The binder covers a largely hydrophobic surface on a DUF2867 domain-containing protein from Leeia, where several helices and loops flank a stretch of beta strands. It is a 64-residue minibinder that lays its first helix and a long loop across this surface.

Target sequence: MDRLYPERFPTEATLPARLLQQARYTDAWRLPLQQPALSPPALFLAVFGHRPGWLKGLFQLRNLLVRPFGLATSSRQQLDAQPDPAHCKVGDTLLGWTLYHLSEHELVIGRDNPHLDFRVVIRKQTSPTGTDALFATLCAPHNTAGRAYLRAILPFHRPGFRWLLARAVRAGRL

Starting binder: DEGLMALIFLPALLITIFFEIFFYRKYKKELKKKGKPLPKYKYKPSFDPFFGPFDFSDFEKALQ

Computed backbone of the complex, before any changes:
């Protein structure tokens, strides 16, 4: 049974105060863990580390479409890399995102860009009924271009984020 | 279900590509106007294309 519960963004998360003040978008989902011993990096990889083949194809399409515009890029193997959750440390790159904070119960990961900063927060919480995980996102645009980008992408991001969580739950990965 | 989500992710990718090209051309023009060299562009794909899989921080630094 798919049990995703909407939640308020955790303001107690280990984030710079400026990101909480500048945020134009937050979203958070709580779910019970069937594997309560999974570490926050393992939870991150359970959701984001199992890319469908069609998504890999979409990134190949992107590379083809941008080539005439001179966007020569090294194709990093970040999407194919499987980092070891037992050896993650702050400053590491996991699936293309920077790890900003890691503890036994919290992971904060994301990227700072000139137009927009984002974070994904994973928090574990134990109660008498079991262990839950909170998966939250935050986006803080810096300028009008960042706000325009966020406005354009949000109708796709919201269902996409929820779908990724639900997919991981259905697959029994967390 | 997977097929439906692929149809949702495709427009999101196209929007991301549009903004990637837009930002790249904007930085390229500004660097040329200031007579500064164009940094090597490093595409950093992530699983979630919605947050901006592109990184222009090296270009921003070069404009300073």
């Amino acid at each position: 049974m798919d049990r995703l519960y909407p939640e308020r963004f955790p303001t107690e998360a280990t984030l710079p105060a400026r990101l909480l003040q500048q945020a134009r978008y937050t979203d958070a989902w709580r779910l019970p863990l069937q594997q309560p011993a999974l570490s926050p990096p393992a939870l991150f990889l359970a959701v984001f580390g199992h890319r469908p083949g069609w998504l890999k194809g979409l990134f190949q399409l992107r590379n083809l479409l941008v080539r005439p515009f001179g966007l020569a890029t090294s194709s990093r193997q970040q999407l194919d890399a499987q980092p070891d959750p037992a050896h993650c440390k702050v400053g590491d790159t996991l699936l293309g995102w920077t790890l900003y904070h890691l503890s036994e119960h919290e992971l904060v990961i994301g990227r700072d860009n000139p137009h927009l900063d984002f974070r994904v927060v994973i928090r574990k919480q134990t109660s008498p009924t079991g262990t839950d995980a909170l998966f939250a996102t935050l986006c803080a645009p810096h300028n009008t271009a960042g706000r325009a980008y966020l406005r354009a992408i949000l109708p796709f991001h919201r269902p996409g984020f929820r779908w990724l969580l639900a997919r991981a739950v259905r697959a029994g990965r967390l | 279900d997977e097929g439906l989500m692929a149809l949702i992710f495709l427009p999101a990718l196209l929007i991301t590509i549009f903004f990637e090209i837009f930002f790249y051309r904007k930085y390229k023009k500004e660097l040329k106007k200031k007579g500064k060299p164009l940094p090597k562009y490093k595409y950093k794909p992530s699983f979630d294309p919605f947050f901006g899989p592109f990184d222009f921080s090296d270009f921003e630094k070069a404009l300073q």

Every structure and outcome here comes from computation, not from measured affinities. Each step mutates the running best, initially the starting binder, and is compared with it.

Can I order L13Q, E20R, P53R and D55A together without worrying about losing binding? Binder L13 lies against target L58 and R62, E20 forms a salt bridge with R62, the P53 backbone hydrogen-bonds to target R111, and D55 grazes target N113. No, predicted binding drops sharply, and the variant cannot be placed reliably on the target. Adding arginines and removing acids near the target's own arginines may cause repulsion, but no single mutation can be blamed.

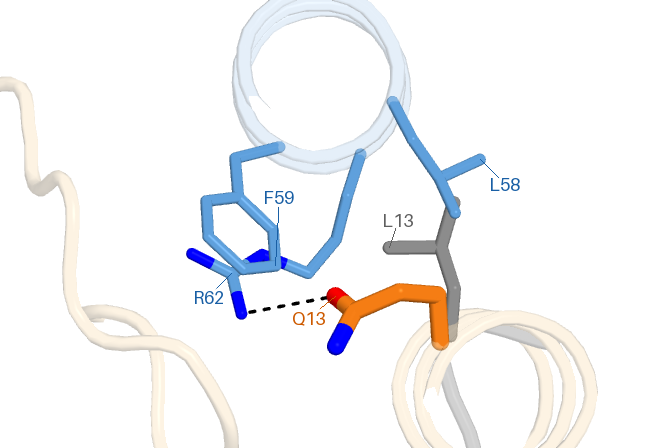
L13Q beside target L58, F59 and R62, with the old side chain gray, the new one orange and target residues blue. Each close-up shows one of several predicted models, with close polar atoms joined by dashes; only those that persist from model to model count as bonds in the text.

Hypothetically, would P45E make binding worse or better? This loop proline only brushes the target around F59, L79 and L95. Neither, by prediction, so the running best stays. The glutamate hydrogen-bonds to target S74 and meets L79, while binder S46 loses its hydrogen bond to target W97, perhaps an even trade.

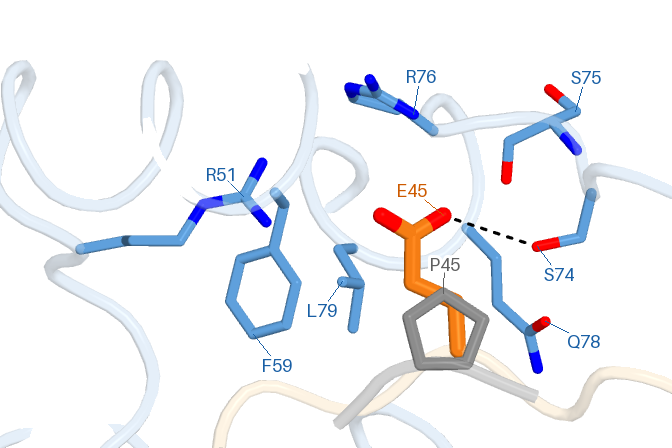
P45E near target S74, Q78 and L79.

Which direction does binding move with E20Y and G52V? Binder E20 pairs with target R62, and the G52 backbone hydrogen-bonds to target R111 and Y149. Downward, in the model. The tyrosine reaches target V66 but forms no salt bridge, and the valine loses glycine's hydrogen bonds, possibly because it restricts the loop's shape. Either could be responsible.

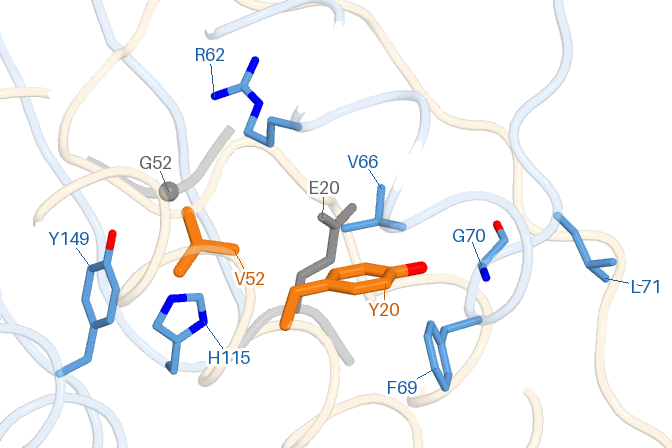
G52V and E20Y with target R62, V66 and Y149.

Would the I17N variant be preferred over the running best? In the binder helix, I17 touches target R62 and V66. No; neither is predicted to bind better, and I17 stays. Asparagine keeps the R62 contact, and binder I21 picks up V66, which may compensate.

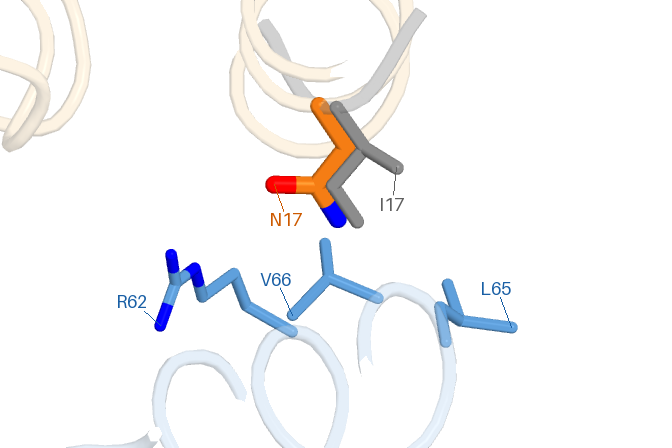
I17N beside target R62, L65 and V66.

Is complex formation favoured or disfavoured by I15L with E20P? Binder I15 nestles against target A152, I153 and F156, while E20 pairs with target R62 and touches L71. Strongly disfavoured, according to the prediction, with no dependable bound arrangement. Proline removes the charge and probably distorts the helix, though the leucine may also contribute.

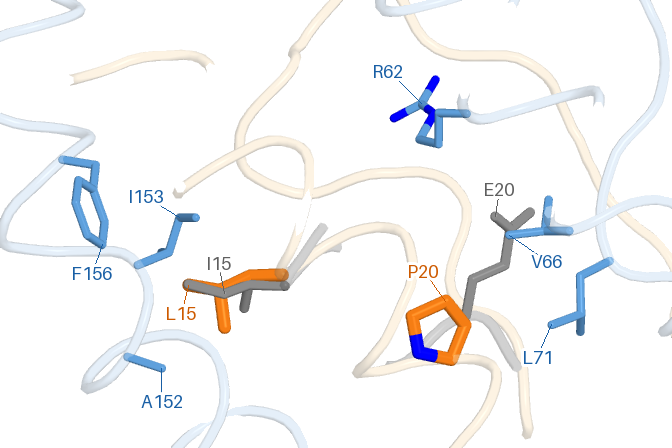
I15L and E20P with target R62, L71, I153 and F156.

F23L would impair recognition of the target: true? Binder F23, late in the helix, rests on target H115 and A145. Not true; predicted recognition improves, and this becomes the running best. Leucine keeps the H115 contact, and binder Y27 joins it there as binder F54 withdraws. The smaller side chain may let its neighbours settle more comfortably.

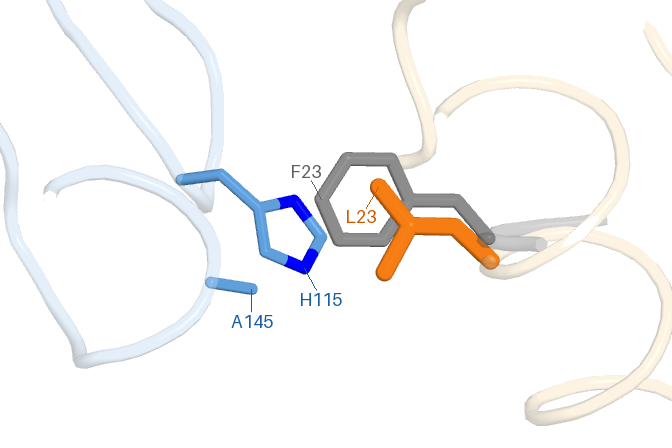
F23L beside target H115 and A145.

Can I order F9S, L14P, E20K and F54I together without risking binding? Binder F9 contacts target W54, L55 and G160, L14 skims target L65, E20 pairs with target R62, and F54 leans on target Y149. No, expected binding falls steeply. Serine retains only W54, proline has no lasting contact, lysine puts a positive charge beside R62, and isoleucine touches H115 and Y149. Lost hydrophobic burial, helix distortion and repulsion are all plausible causes.

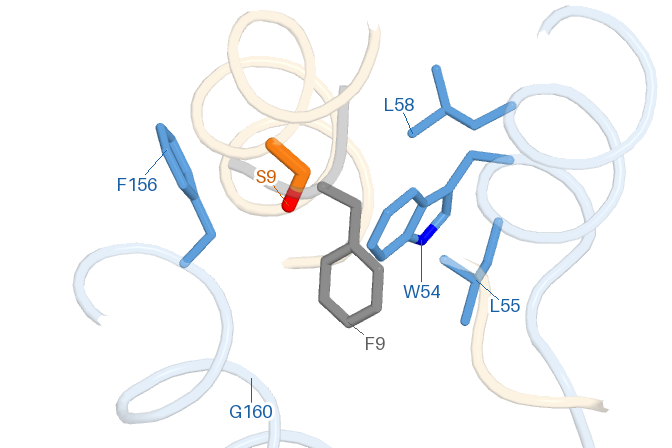
F9S with target W54, L55 and G160.

Would F56I make the binder worse or better? In the running best, this loop phenylalanine lies against target H115. Worse, the model says. Isoleucine touches target P114 instead, and binder P49 loses its backbone hydrogen bond to target Y149. The ring may help position the wider loop.

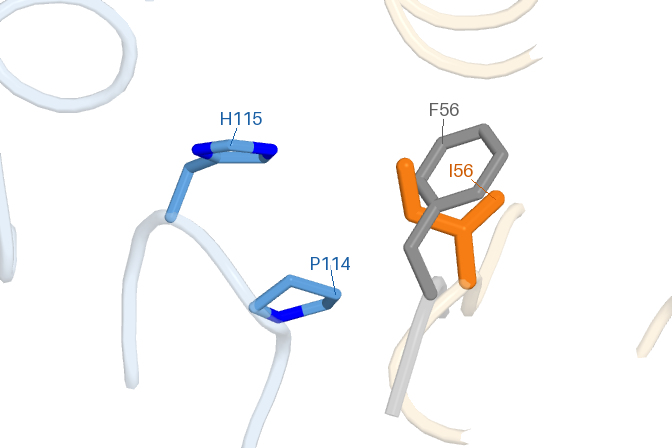
F56I near target P114 and H115.

Which way does binding move with P49D and F50L? Binder P49 touches target F59, F50 contacts target I153, F156 and H157, and both backbones hydrogen-bond to target Y149. Predicted binding moves downward. Aspartate stays by F59, leucine shifts to target L55, and both hydrogen bonds disappear. A charge in these oily surroundings may be costly, although the mutations are not tested separately.

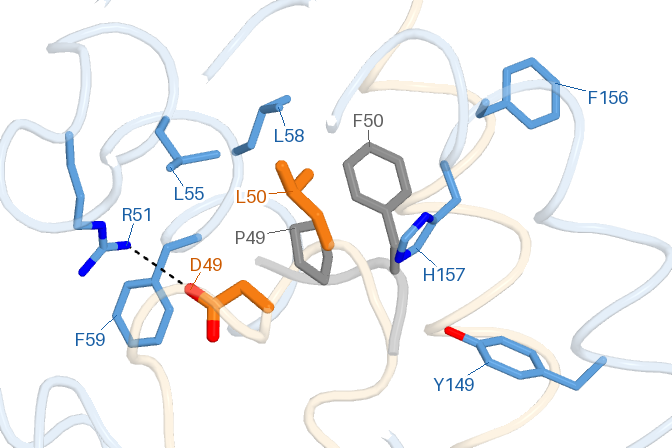
F50L and P49D with target L55, F59, Y149 and H157.

Would a variant with K44L and F56N be preferred? The binder's K44 backbone hydrogen-bonds to target R111, and F56 rests on target H115. No, the running best is predicted to bind better. Leucine touches R111 without the hydrogen bond, and asparagine moves to target P114. Since replacing F56 alone is also unfavourable, losing that ring may be enough to explain this.

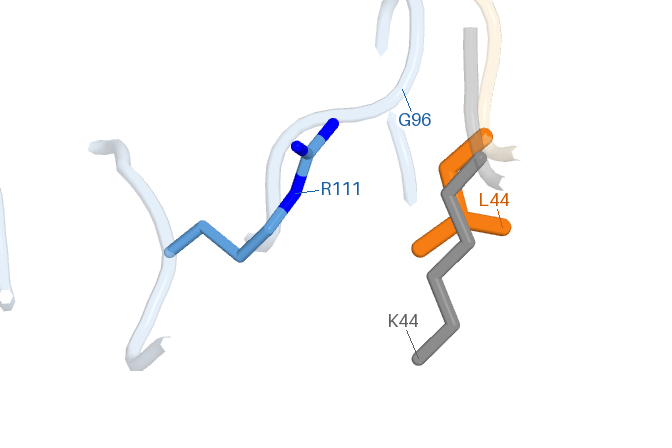
K44L beside target G96 and R111.

Does M5V favour or disfavour complex formation? Binder M5, near the start of the helix, touches target W54 and W163. Neither; computed binding is about the same, and M5 stays. Valine reaches both tryptophans, so a shorter hydrophobic side chain seems adequate, even though binder E2 loses its salt bridge to target R167.

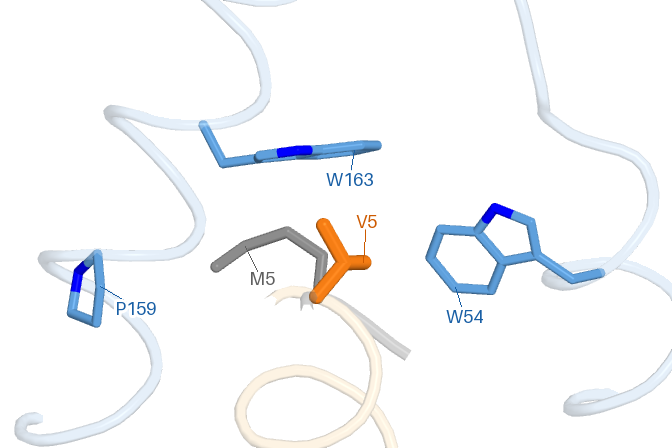
M5V with target W54, P159 and W163.

Is it true that D1G, F19Y, F47I and F50W together would impair recognition? Binder D1 grazes target W163, F19 touches target A148 and Y149, F47 meets target F48, R51 and W97, and F50 lies by target I153, F156 and H157. True, as modelled. Glycine makes no lasting contact, tyrosine loses A148 and isoleucine loses R51, while tryptophan gives up F156 for target G160 and L164. These mixed changes do not single out a cause.

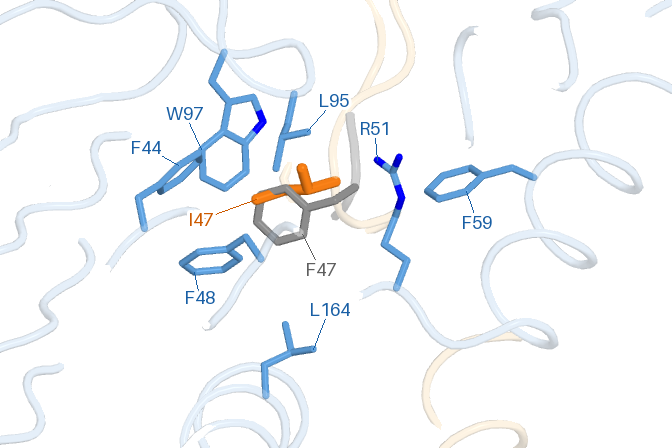
F47I among target F48, R51 and W97.

Can I order K44I with D48Y without worrying about binding? Binder K44 has its backbone hydrogen bond to target R111, and D48 sits against target W97. Yes, predicted binding improves, and both mutations join the running best. Isoleucine touches target G96 and R111. Tyrosine reaches among target F48, W97, H157, F161 and L164, hydrogen-bonding to H157 and the F161 backbone. A ring with a polar tip likely suits this aromatic pocket better than a charge, though neither mutation is tested alone.

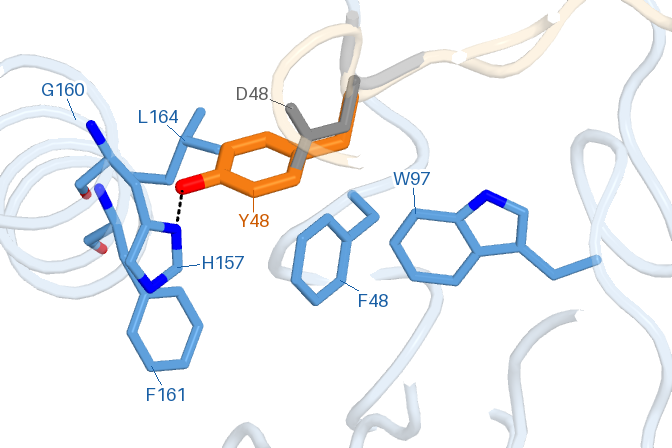
D48Y among target F48, W97, H157, F161 and L164.

Hypothetically, is P11I worse or better for binding? This proline sits within the binder helix, against target F156. Better, by prediction, and it is carried forward. Isoleucine keeps the same partner, so the gain may come from a more regular helix, with the backbone hydrogen-bond donor that proline lacks, or from a snugger hydrophobic fit.

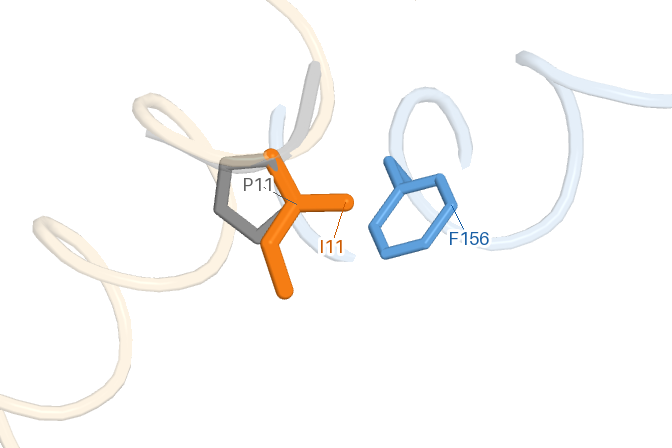
P11I beside target F156.

Where does binding go with P45E and F47P? Binder P45 lightly brushes the target near L79 and L95, and F47 contacts target F48, R51, P52, L55 and L164. Nowhere; the prediction stays about flat, and the pair is not kept. Glutamate forms a salt bridge with R51 and touches target F59 and L79, while proline sits against target F48, L95 and W97. These gains may just offset the lost ring.

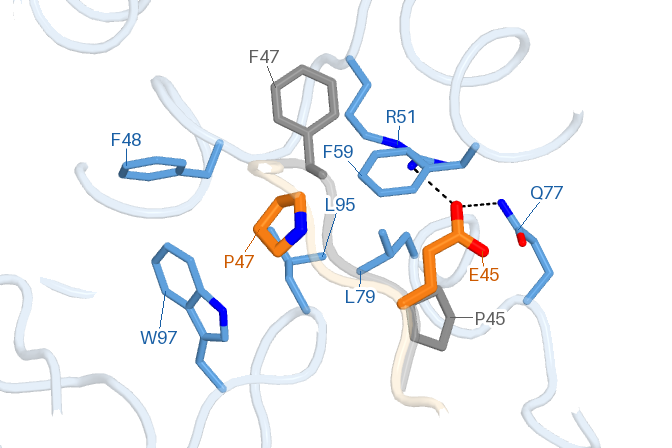
F47P and P45E with target F48, R51, L79 and W97.

Would I15L with F54Y be preferred for engaging the target? Binder I15 touches target A152, I153 and F156, and the F54 backbone now hydrogen-bonds to target R111. No, the prediction prefers the running best. Leucine loses A152, and tyrosine makes only glancing contacts, without the hydrogen bond. Both sites may be sensitive to shape, but their effects cannot be separated.

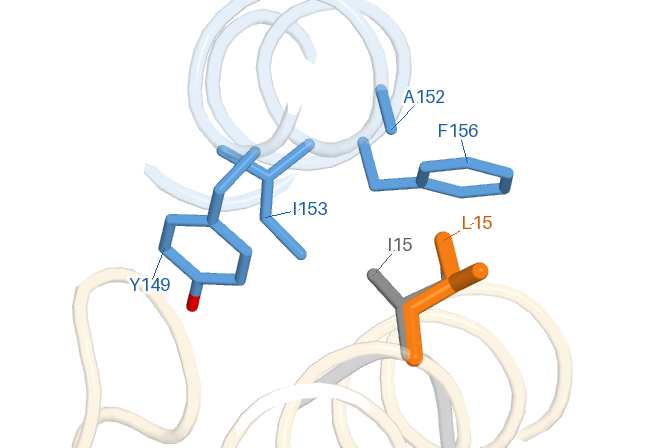
I15L with target A152, I153 and F156.

Is complex formation favoured or disfavoured by P45E, F47P, F50P and P53F? Binder P45 skims the target near L79, F47 lies by target F48 and R51, F50 touches target I153, F156, H157 and G160, and the P53 backbone hydrogen-bonds to target R111. Favoured, in the model, and all four are kept. Binder E45 again pairs with R51, and P47 meets target F48 and W97. Binder P50 touches H157 and hydrogen-bonds through its backbone to target Y149, while F53 settles against target L116, F118 and Y149. Because P45E with F47P makes little difference, the gain probably depends on adding F50P and P53F, which may shape the loop and cover more hydrophobic surface.

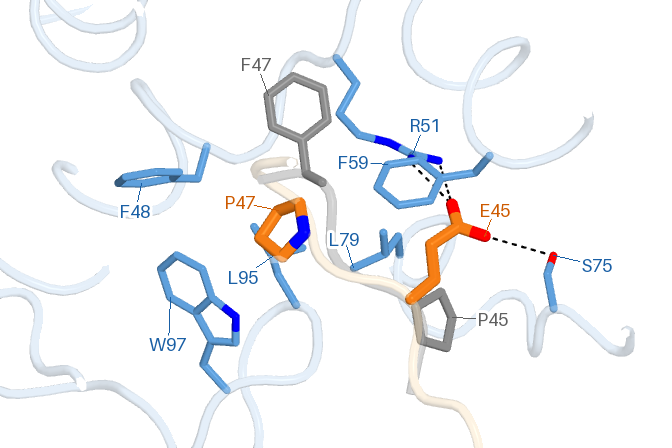
F47P and P45E near target F48, R51, L95 and W97.

This last design is the overall best, with a confidently modelled interface and far better predicted binding than the start. It carries P11I, F23L, K44I, P45E, F47P, D48Y, F50P and P53F.

Final binder: DEGLMALIFLIALLITIFFEIFLYRKYKKELKKKGKPLPKYKYIESPYPPFGFFDFSDFEKALQ

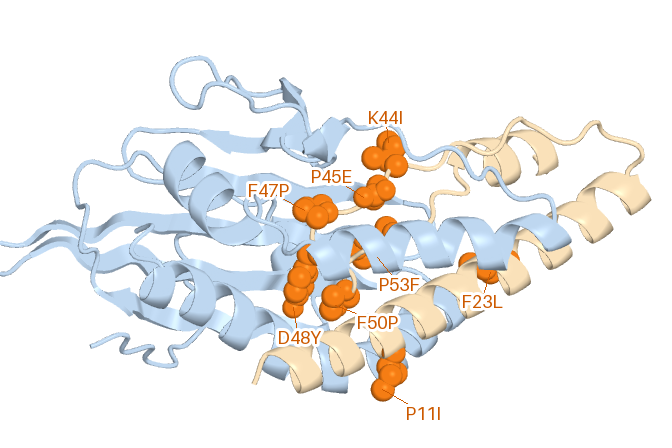
The whole final complex, with the target pale blue, the binder pale orange and side chains that differ from the start as orange spheres.

The predictions favour a binder helix with a hydrophobic face: F9 and L13 toward target W54 and L58, I11 and I15 toward target F156, and leucine rather than phenylalanine at 23, beside target H115. They also appear to favour an acid at binder position 20, opposite target R62. Every variant replacing it fares worse, although each carries other mutations too. Binder positions 5, 17 and 45 tolerate the substitutions tried.

In the binder loop, the predictions favour aromatic rings at particular sites: Y48 in the pocket by target W97 and H157, F51 and F53 by target F118, and F56 on target H115. Prolines at binder positions 47 and 50 fit this arrangement, alongside a backbone hydrogen bond to target Y149. They suggest avoiding prolines within the helix, positive charge facing target R62, loss of the binder's F56 ring, and loop changes that give up backbone hydrogen bonds without adding hydrophobic contact in return.